Side-chain substitutions in a minibinder designed against Nicolin-1

The surface of Nicolin-1 (isoform 2, from Gnathostomata, possibly a single domain) that the binder covered consisted of β-strands and adjoining loops, bearing nonpolar side chains and several arginines. The helical, 75-residue binder met it mainly through its second and third helices. All structures and binding changes described here were computed, not observed in experiments.

Target sequence: MSRVLVPCHVKGSVALQVGDVRTSQGRPGVLVIDVTFPSVAPFELQEITFKNYYTAFLSIRVRQYTSAHTPAKWVTCLRDYCLMPDPHSEEGAQEYVSLFKHQMLCDMARISELRLILRQPSPLWLSFTVEELQIYQQGPKSPSVTFPKWLSHPVPCEQPALLREVSPHPR

Starting binder sequence: MARESMKEYFERALKEKGYSRKHLRNIAKDYLTELIFDLVLERLDKGDKLSEEDKKKIRKEVAKEREKFKKEIEQ

Modelled complex:
Amino acid sequence: MSRVLVPCHVKGSVALQVGDVRTSQGRPGVLVIDVTFPSVAPFELQEITFKNYYTAFLSIRVRQYTSAHTPAKWVTCLRDYCLMPDPHSEEGAQEYVSLFKHQMLCDMARISELRLILRQPSPLWLSFTVEELQIYQQGPKSPSVTFPKWLSHPVPCEQPALLREVSPHPR
Amino acid sequence: MARESMKEYFERALKEKGYSRKHLRNIAKDYLTELIFDLVLERLDKGDKLSEEDKKKIRKEVAKEREKFKKEIEQ
Repeated sequence: MSRVLVPCHVKGSVALQVGDVRTSQGRPGVLVIDVTFPSVAPFELQEITFKNYYTAFLSIRVRQYTSAHTPAKWVTCLRDYCLMPDPHSEEGAQEYVSLFKHQMLCDMARISELRLILRQPSPLWLSFTVEELQIYQQGPKSPSVTFPKWLSHPVPCEQPALLREVSPHPR
Repeated sequence: MARESMKEYFERALKEKGYSRKHLRNIAKDYLTELIFDLVLERLDKGDKLSEEDKKKIRKEVAKEREKFKKEIEQ
């Protein structure tokens, strides 16, 4: 299945910190990042990729349409996904991460906005965020040939199930 | 729904997670970041974004809980 990059715009971010940790100890707290997609209509989100930068937990909310007659609503599609198993240790702090539609808590159709909520409880790090954020939608379907198309007439409506996974054979 | 107090959170962490009193500041930061997260979600469920007023209220509530924890520790 191909994927297509959806151009996105980071609209802004809001930081809320626990309070007065010493200036050399970093800034534990929560960072909210709003992302918009000004050049596309609502789409089906397939994949989110980024490079972590000292974020311990990631939550994601999406704004999506459920019908043409209702306003779009915010829904939490990922909650406290662990990026650093121990927030006070560097494991996971600078890893590349891919999150797929099948990992989400809700249907990922008709997405119009994305909100990342980052959480870091450790005072050890000067800052935390995510970098190199990329959002993908489903690309055009590859031609899928269960048999050679030049042999085909309309497939009879008999059995929809395939006996084996889709596996392109060399031509 | 009633939020677990910082004292209740601390007592649970000592009993269930094996933390000791020497980890108290880290436990407090864990609780306070979870509080911020919950408050952010509550306000975002009611509107499209966090206003400056929302941020001020969240900071005030977090500061209040931080001071309560300090008082409970010092006895």

Each variant was made from, and compared with, the best design up to that point, called the baseline.

1. Tryptophan in place of Asp45, together with glutamate in place of Lys55, gave a large predicted loss of affinity. In the baseline, the binder's Asp45 on helix 2 formed a salt bridge with target Arg61, while Lys55 on helix 3 lay against target Val14 and Leu16. Tryptophan cannot replace that charge pairing, and glutamate offers a shorter nonpolar stem than lysine. Either could have mattered, but the variant had no reliably modelled binding position. It was discarded.

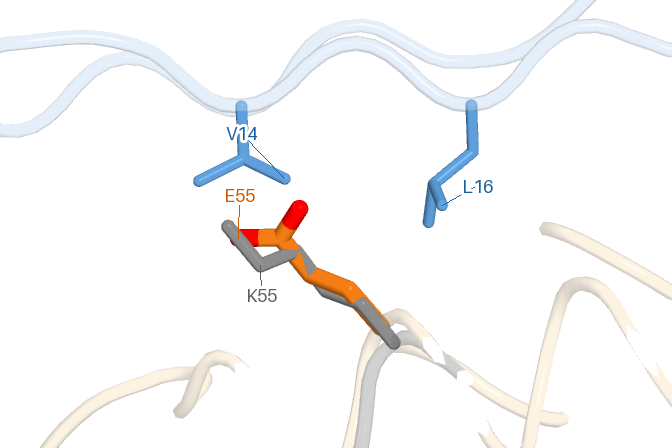
Glutamate in place of Lys55 near target Val14 and Leu16, with the old side chain gray, the new one orange and target residues blue. The close-ups each come from a single predicted structure, whose polar contacts are dashed; the text counts only contacts that most of the models share.

2. Tryptophan in place of both Thr33 and Arg66 ranked far lower. Thr33, on helix 2, had nestled against target Pro28, Gly29, Arg119 and Pro121, and Arg66, on helix 3, had hydrogen-bonded to the backbone of target Val18. Crowding or the removal of that arginine could have been responsible, though the complex was too uncertain to say. The baseline stood.

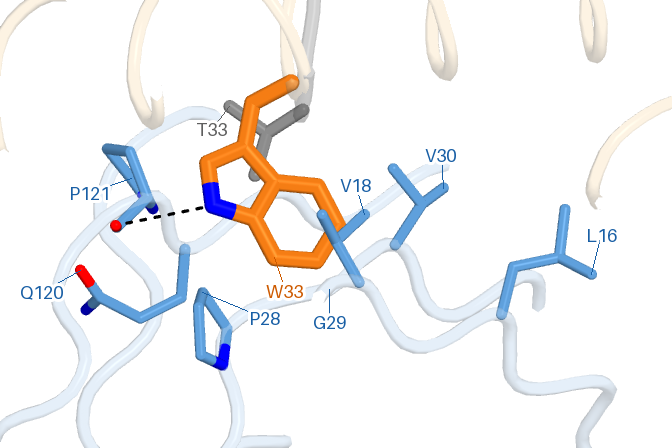
Tryptophan in place of Thr33, with target residues including Pro28, Gly29 and Pro121.

3. Histidine in place of Ile36 was expected to reduce affinity sharply. This helix 2 isoleucine had rested on target Leu16, Gln17, Val18 and Val30, a largely nonpolar patch. No dependable bound structure emerged, but a rigid, polar ring probably suited the patch less well than an aliphatic chain. Isoleucine was retained.

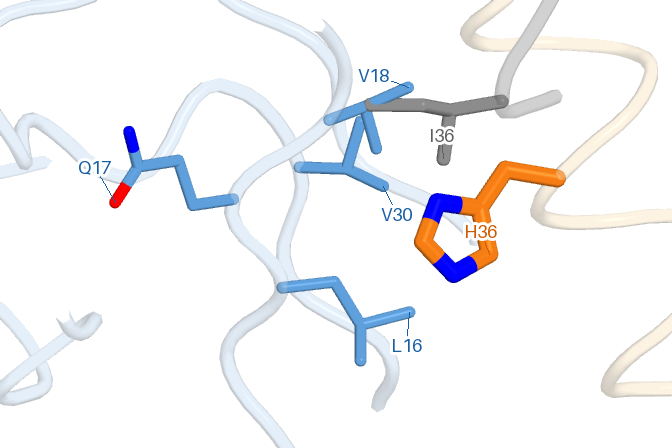
Histidine in place of Ile36 beside target Leu16, Gln17, Val18 and Val30.

4. Tryptophan in place of Leu50 produced a predicted loss. The leucine, in the loop between helices 2 and 3, had only grazed target Val14 and Leu16, and the variant could not be placed on the target with confidence. Such light contacts did not explain the result, although the bulky ring may have disturbed the binder's own loop. The substitution was dropped.

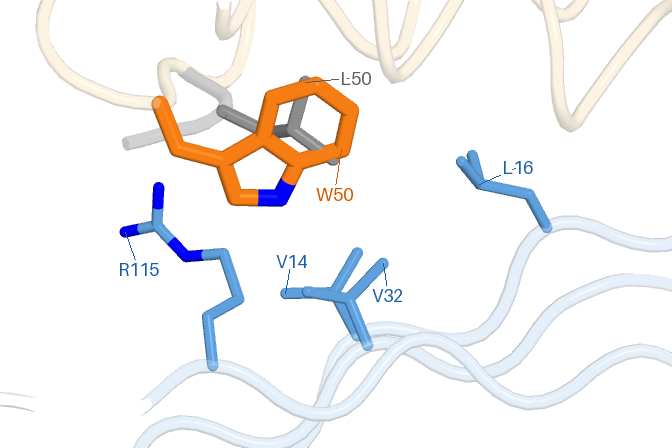
Tryptophan in place of Leu50, with target Val14, Leu16, Val32 and Arg115.

5. Glutamate in place of Phe37 was expected to enhance affinity. The phenylalanine, on helix 2, had lain against target Ser59, Arg79 and Ile117. Glutamate still touched Ile117 and formed a salt bridge with target Arg119, which apparently outweighed its closeness to the like-charged target Asp80. Elsewhere, the binder's Lys29 gained contact with target His88 and Pro121, and Glu34 with Arg119, while Leu32 left target Val18 and Thr33 left Pro28 and Gly29. This variant became the baseline.

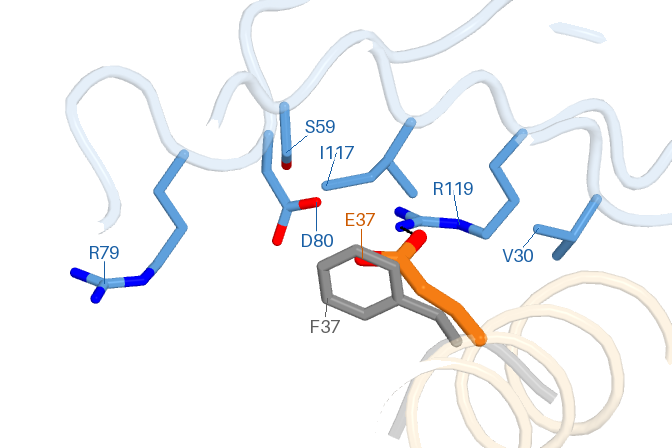
Glutamate in place of Phe37 among target residues including Arg79, Asp80, Ile117 and Arg119.

6. Asparagine in place of both Asp30 and Glu37 led to a large predicted loss. On helix 2, Asp30 had hydrogen-bonded to target His88 and touched Pro121, whereas Asn30 bonded to target Arg119 instead. Asn37, shorter than glutamate and uncharged, lost the salt bridge to Arg119 and scarcely reached the surface. The binder shifted, giving up contacts with target His88, Leu16 and Val32. Removing two negative charges near an arginine was a plausible cause, but their effects could not be separated. Both acids were kept.

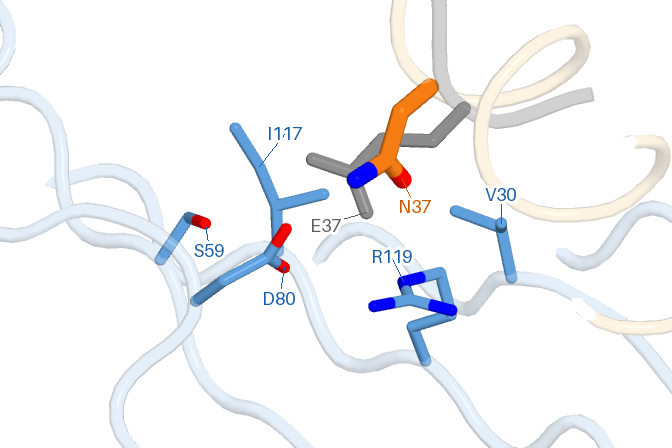
Asparagine in place of Glu37, with target residues including Asp80, Ile117 and Arg119.

7. Methionine in place of Ile36 left predicted affinity about the same. It covered target Leu16, Val18 and Val30 as isoleucine had, and also reached Gln17. Meanwhile, the binder's Val40 lost contact with Leu16, and Asp45 and Asp48 lost salt bridges to target Arg115. Set beside the histidine result, this suggested that nonpolar character mattered more here than exact shape. The baseline was unchanged.

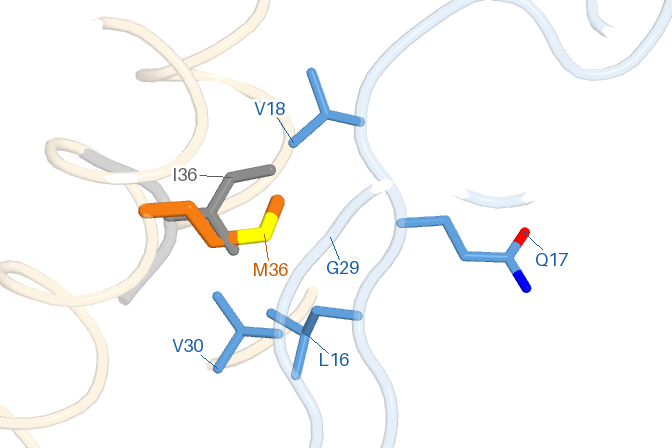
Methionine in place of Ile36, with target residues including Leu16, Val18 and Val30.

8. Aspartate in place of Lys29 ranked higher. The lysine, on helix 2, had stretched across target His88, Pro121 and Pro123, while the shorter aspartate touched only Pro121. On helix 3, Arg59 gained a hydrogen bond to the backbone of target Gln17. The reduced local contact did not account for the predicted gain, but exchanging a positive charge for a negative one may have suited this arginine-rich surface. Asp29 was carried forward.

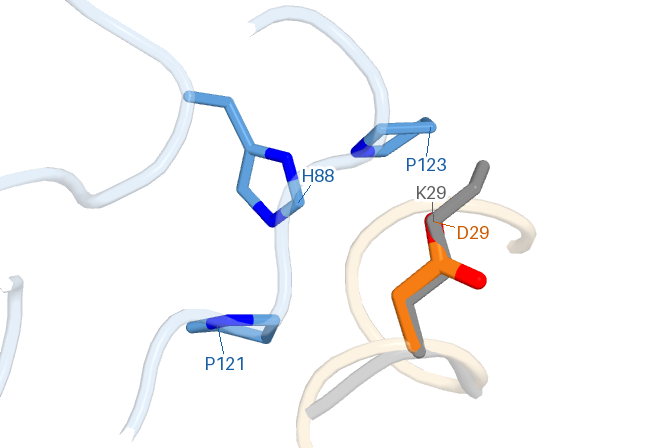
Aspartate in place of Lys29 near target His88, Pro121 and Pro123.

9. Tryptophan in place of Asn26, combined with phenylalanine in place of Leu41, brought a predicted gain. Both positions lay on helix 2. Asn26 had touched only target His88, and Trp26 added Pro123. Leu41 had met target Arg61 and Ile117, and Phe41 extended this to Ser59, Thr76 and Arg79. Aromatic rings can lie well against proline rings and arginine side chains, so broader coverage was a likely reason, although neither substitution was tested alone. As the binder shifted, Asp29 moved from target Pro121 to Pro28, Leu32 regained Val18 and Thr33 regained Gly29, while Asp30 lost His88 and Pro121. Both substitutions entered the baseline.

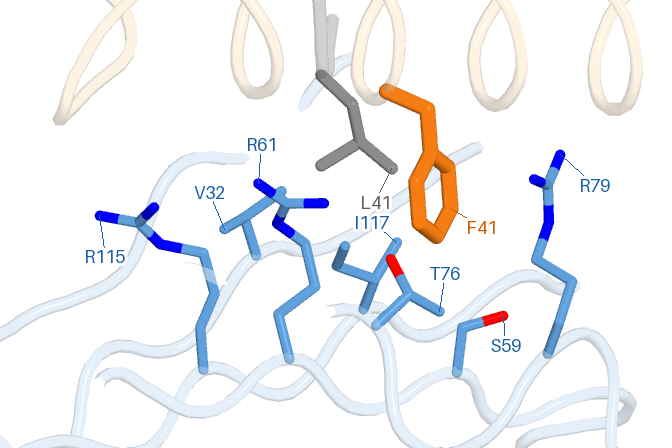
Phenylalanine in place of Leu41, with target residues including Ser59, Arg61, Thr76, Arg79 and Ile117.

10. Valine in place of Lys55 made no appreciable difference to predicted affinity. Lysine had touched target Val14 and Leu16, and valine kept only Leu16. Neither the positive charge nor the reach to Val14 therefore seemed essential in this baseline, which retained lysine.

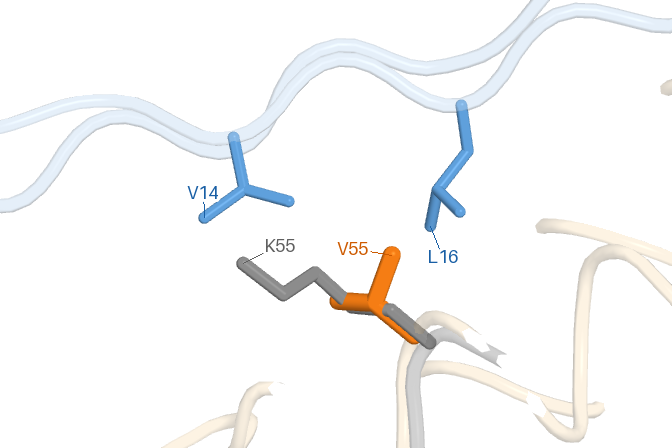
Valine in place of Lys55 beside target Val14 and Leu16.

11. Phenylalanine in place of Leu44, with glutamine in place of Arg66, ranked about level with the baseline. Phe44, on helix 2, preserved leucine's contacts with target Arg61 and Arg115, including a backbone hydrogen bond to Arg61, and added Val32 and Ile117. Gln66 lost arginine's hydrogen bond to the backbone of target Val18, and the binder's Ile36 and Val62 also parted from Val18. The changes may have offset each other, or each may have mattered little. Neither was adopted.

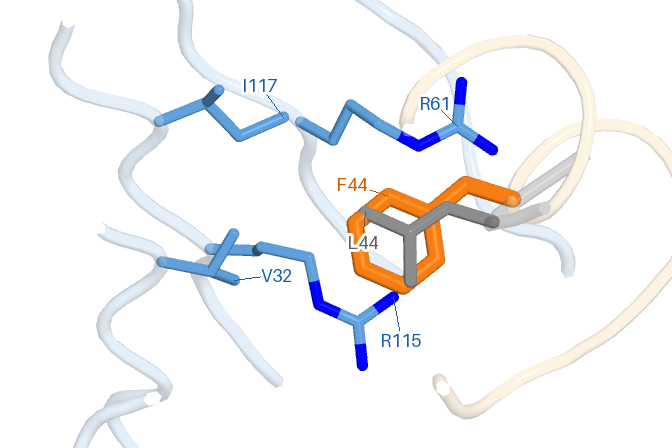
Phenylalanine in place of Leu44, with target Val32, Arg61, Arg115 and Ile117.

12. Methionine in place of Ile36, now on the baseline containing Trp26, Asp29 and Phe41, was again predicted to be neutral. Both side chains contacted target Leu16, Gln17, Val18 and Val30. The binder's Asp30 regained its hydrogen bond to target His88, and Arg59 lost one to the backbone of target Ala15. The patch appeared to accept either nonpolar chain, and isoleucine stayed.

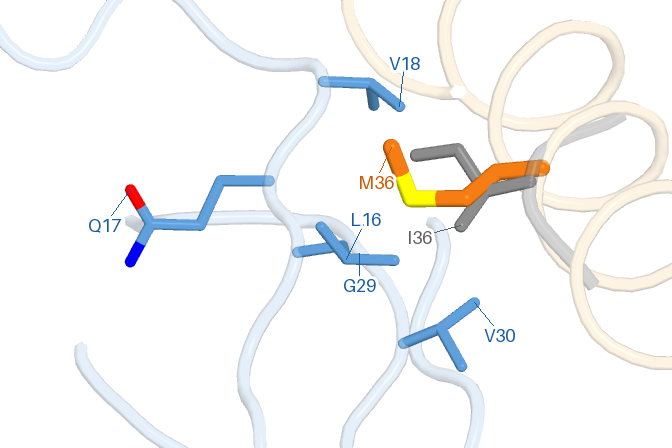
Methionine in place of Ile36, shown with target Leu16, Gln17, Val18, Gly29 and Val30.

13. Glutamate in place of Arg59 was expected to leave affinity essentially unchanged. The helix 3 arginine had hydrogen-bonded to the backbone of target Ala15 and lain on Leu16, whereas glutamate only brushed that strand. The binder's Lys55 took over the bond to Ala15, and Leu50 replaced Lys55 against target Val14, which may have compensated. Arg59 remained in the baseline.

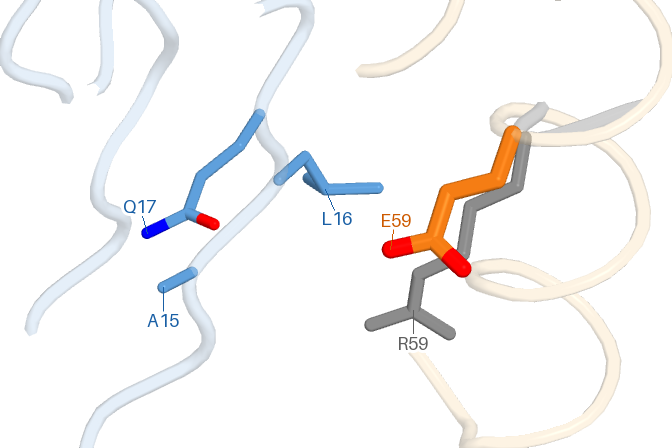
Glutamate in place of Arg59 alongside target Ala15, Leu16 and Gln17.

14. Lysine in place of Glu34 yielded neither a predicted gain nor a predicted loss. The glutamate, on helix 2, had made only marginal contact with target Arg119. Lysine formed a salt bridge with target Asp80 but sat near the like charges of Arg79 and Arg119, and the binder's Glu37 lost a salt bridge it had by then formed with Arg79. Attraction and repulsion probably cancelled, and the variant was set aside.

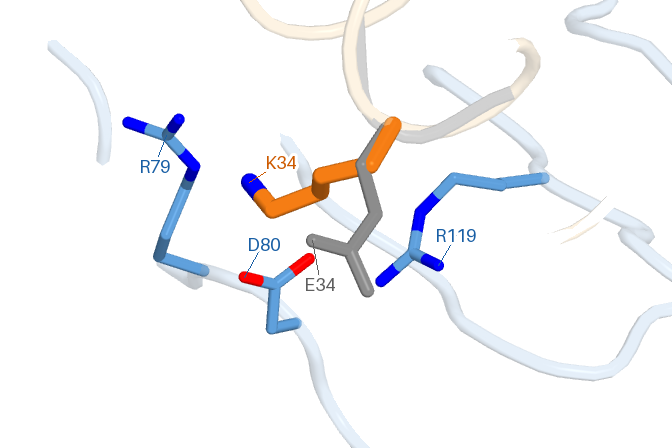
Lysine in place of Glu34 near target Arg79, Asp80 and Arg119.

15. Tryptophan in place of Thr33, this time alone, was expected to reduce affinity greatly. Threonine had fitted against target Pro28, Gly29, Arg119 and Pro121, and the variant gave no trustworthy bound arrangement. The helix probably approached the target too closely here to admit an indole ring. This substitution could thus have sufficed for the predicted loss in variant 2. Threonine was kept.

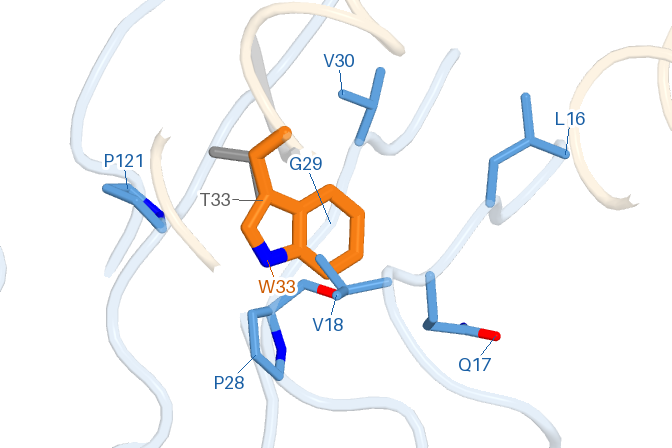
Tryptophan in place of Thr33, superimposed on the baseline's pose, with target residues including Pro28, Gly29, Val30 and Pro121.

The best design overall was variant 9, carrying Trp26, Asp29, Glu37 and Phe41. It ranked far higher than the starting binder, and its interface was predicted with confidence.

Final binder sequence: MARESMKEYFERALKEKGYSRKHLRWIADDYLTELIEDLVFERLDKGDKLSEEDKKKIRKEVAKEREKFKKEIEQ

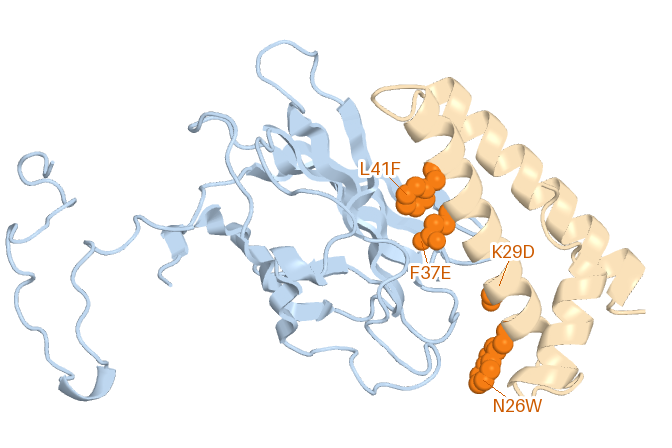
The whole final complex, with the target pale blue, the binder pale orange and side chains that differ from the start as orange spheres.

Overall, the predictions favored an interface carried chiefly by helix 2, with a small side chain such as threonine at binder position 33 and isoleucine or methionine at 36, over target Leu16, Val18 and Val30. Acids suited the target's arginines: in the final model Glu37 paired with Arg79 and Arg119, Asp38 with Arg79, and Asp45 with Arg61. Aspartate was also preferred to lysine at binder position 29. Aromatic rings at 26 and 41, favored as a pair, covered target His88 and Pro123 and the surface around Arg61 and Ile117. Helix 3 lay along target residues 14 to 18 and tolerated some change at binder positions 55, 59 and 66, as helix 2 did at 34 and 44. The predictions argued against tryptophan at 33 or 50 and histidine at 36 and, on the evidence of double substitutions only, against neutralizing the acids at 30 and 37 or combining tryptophan at 45 with glutamate at 55.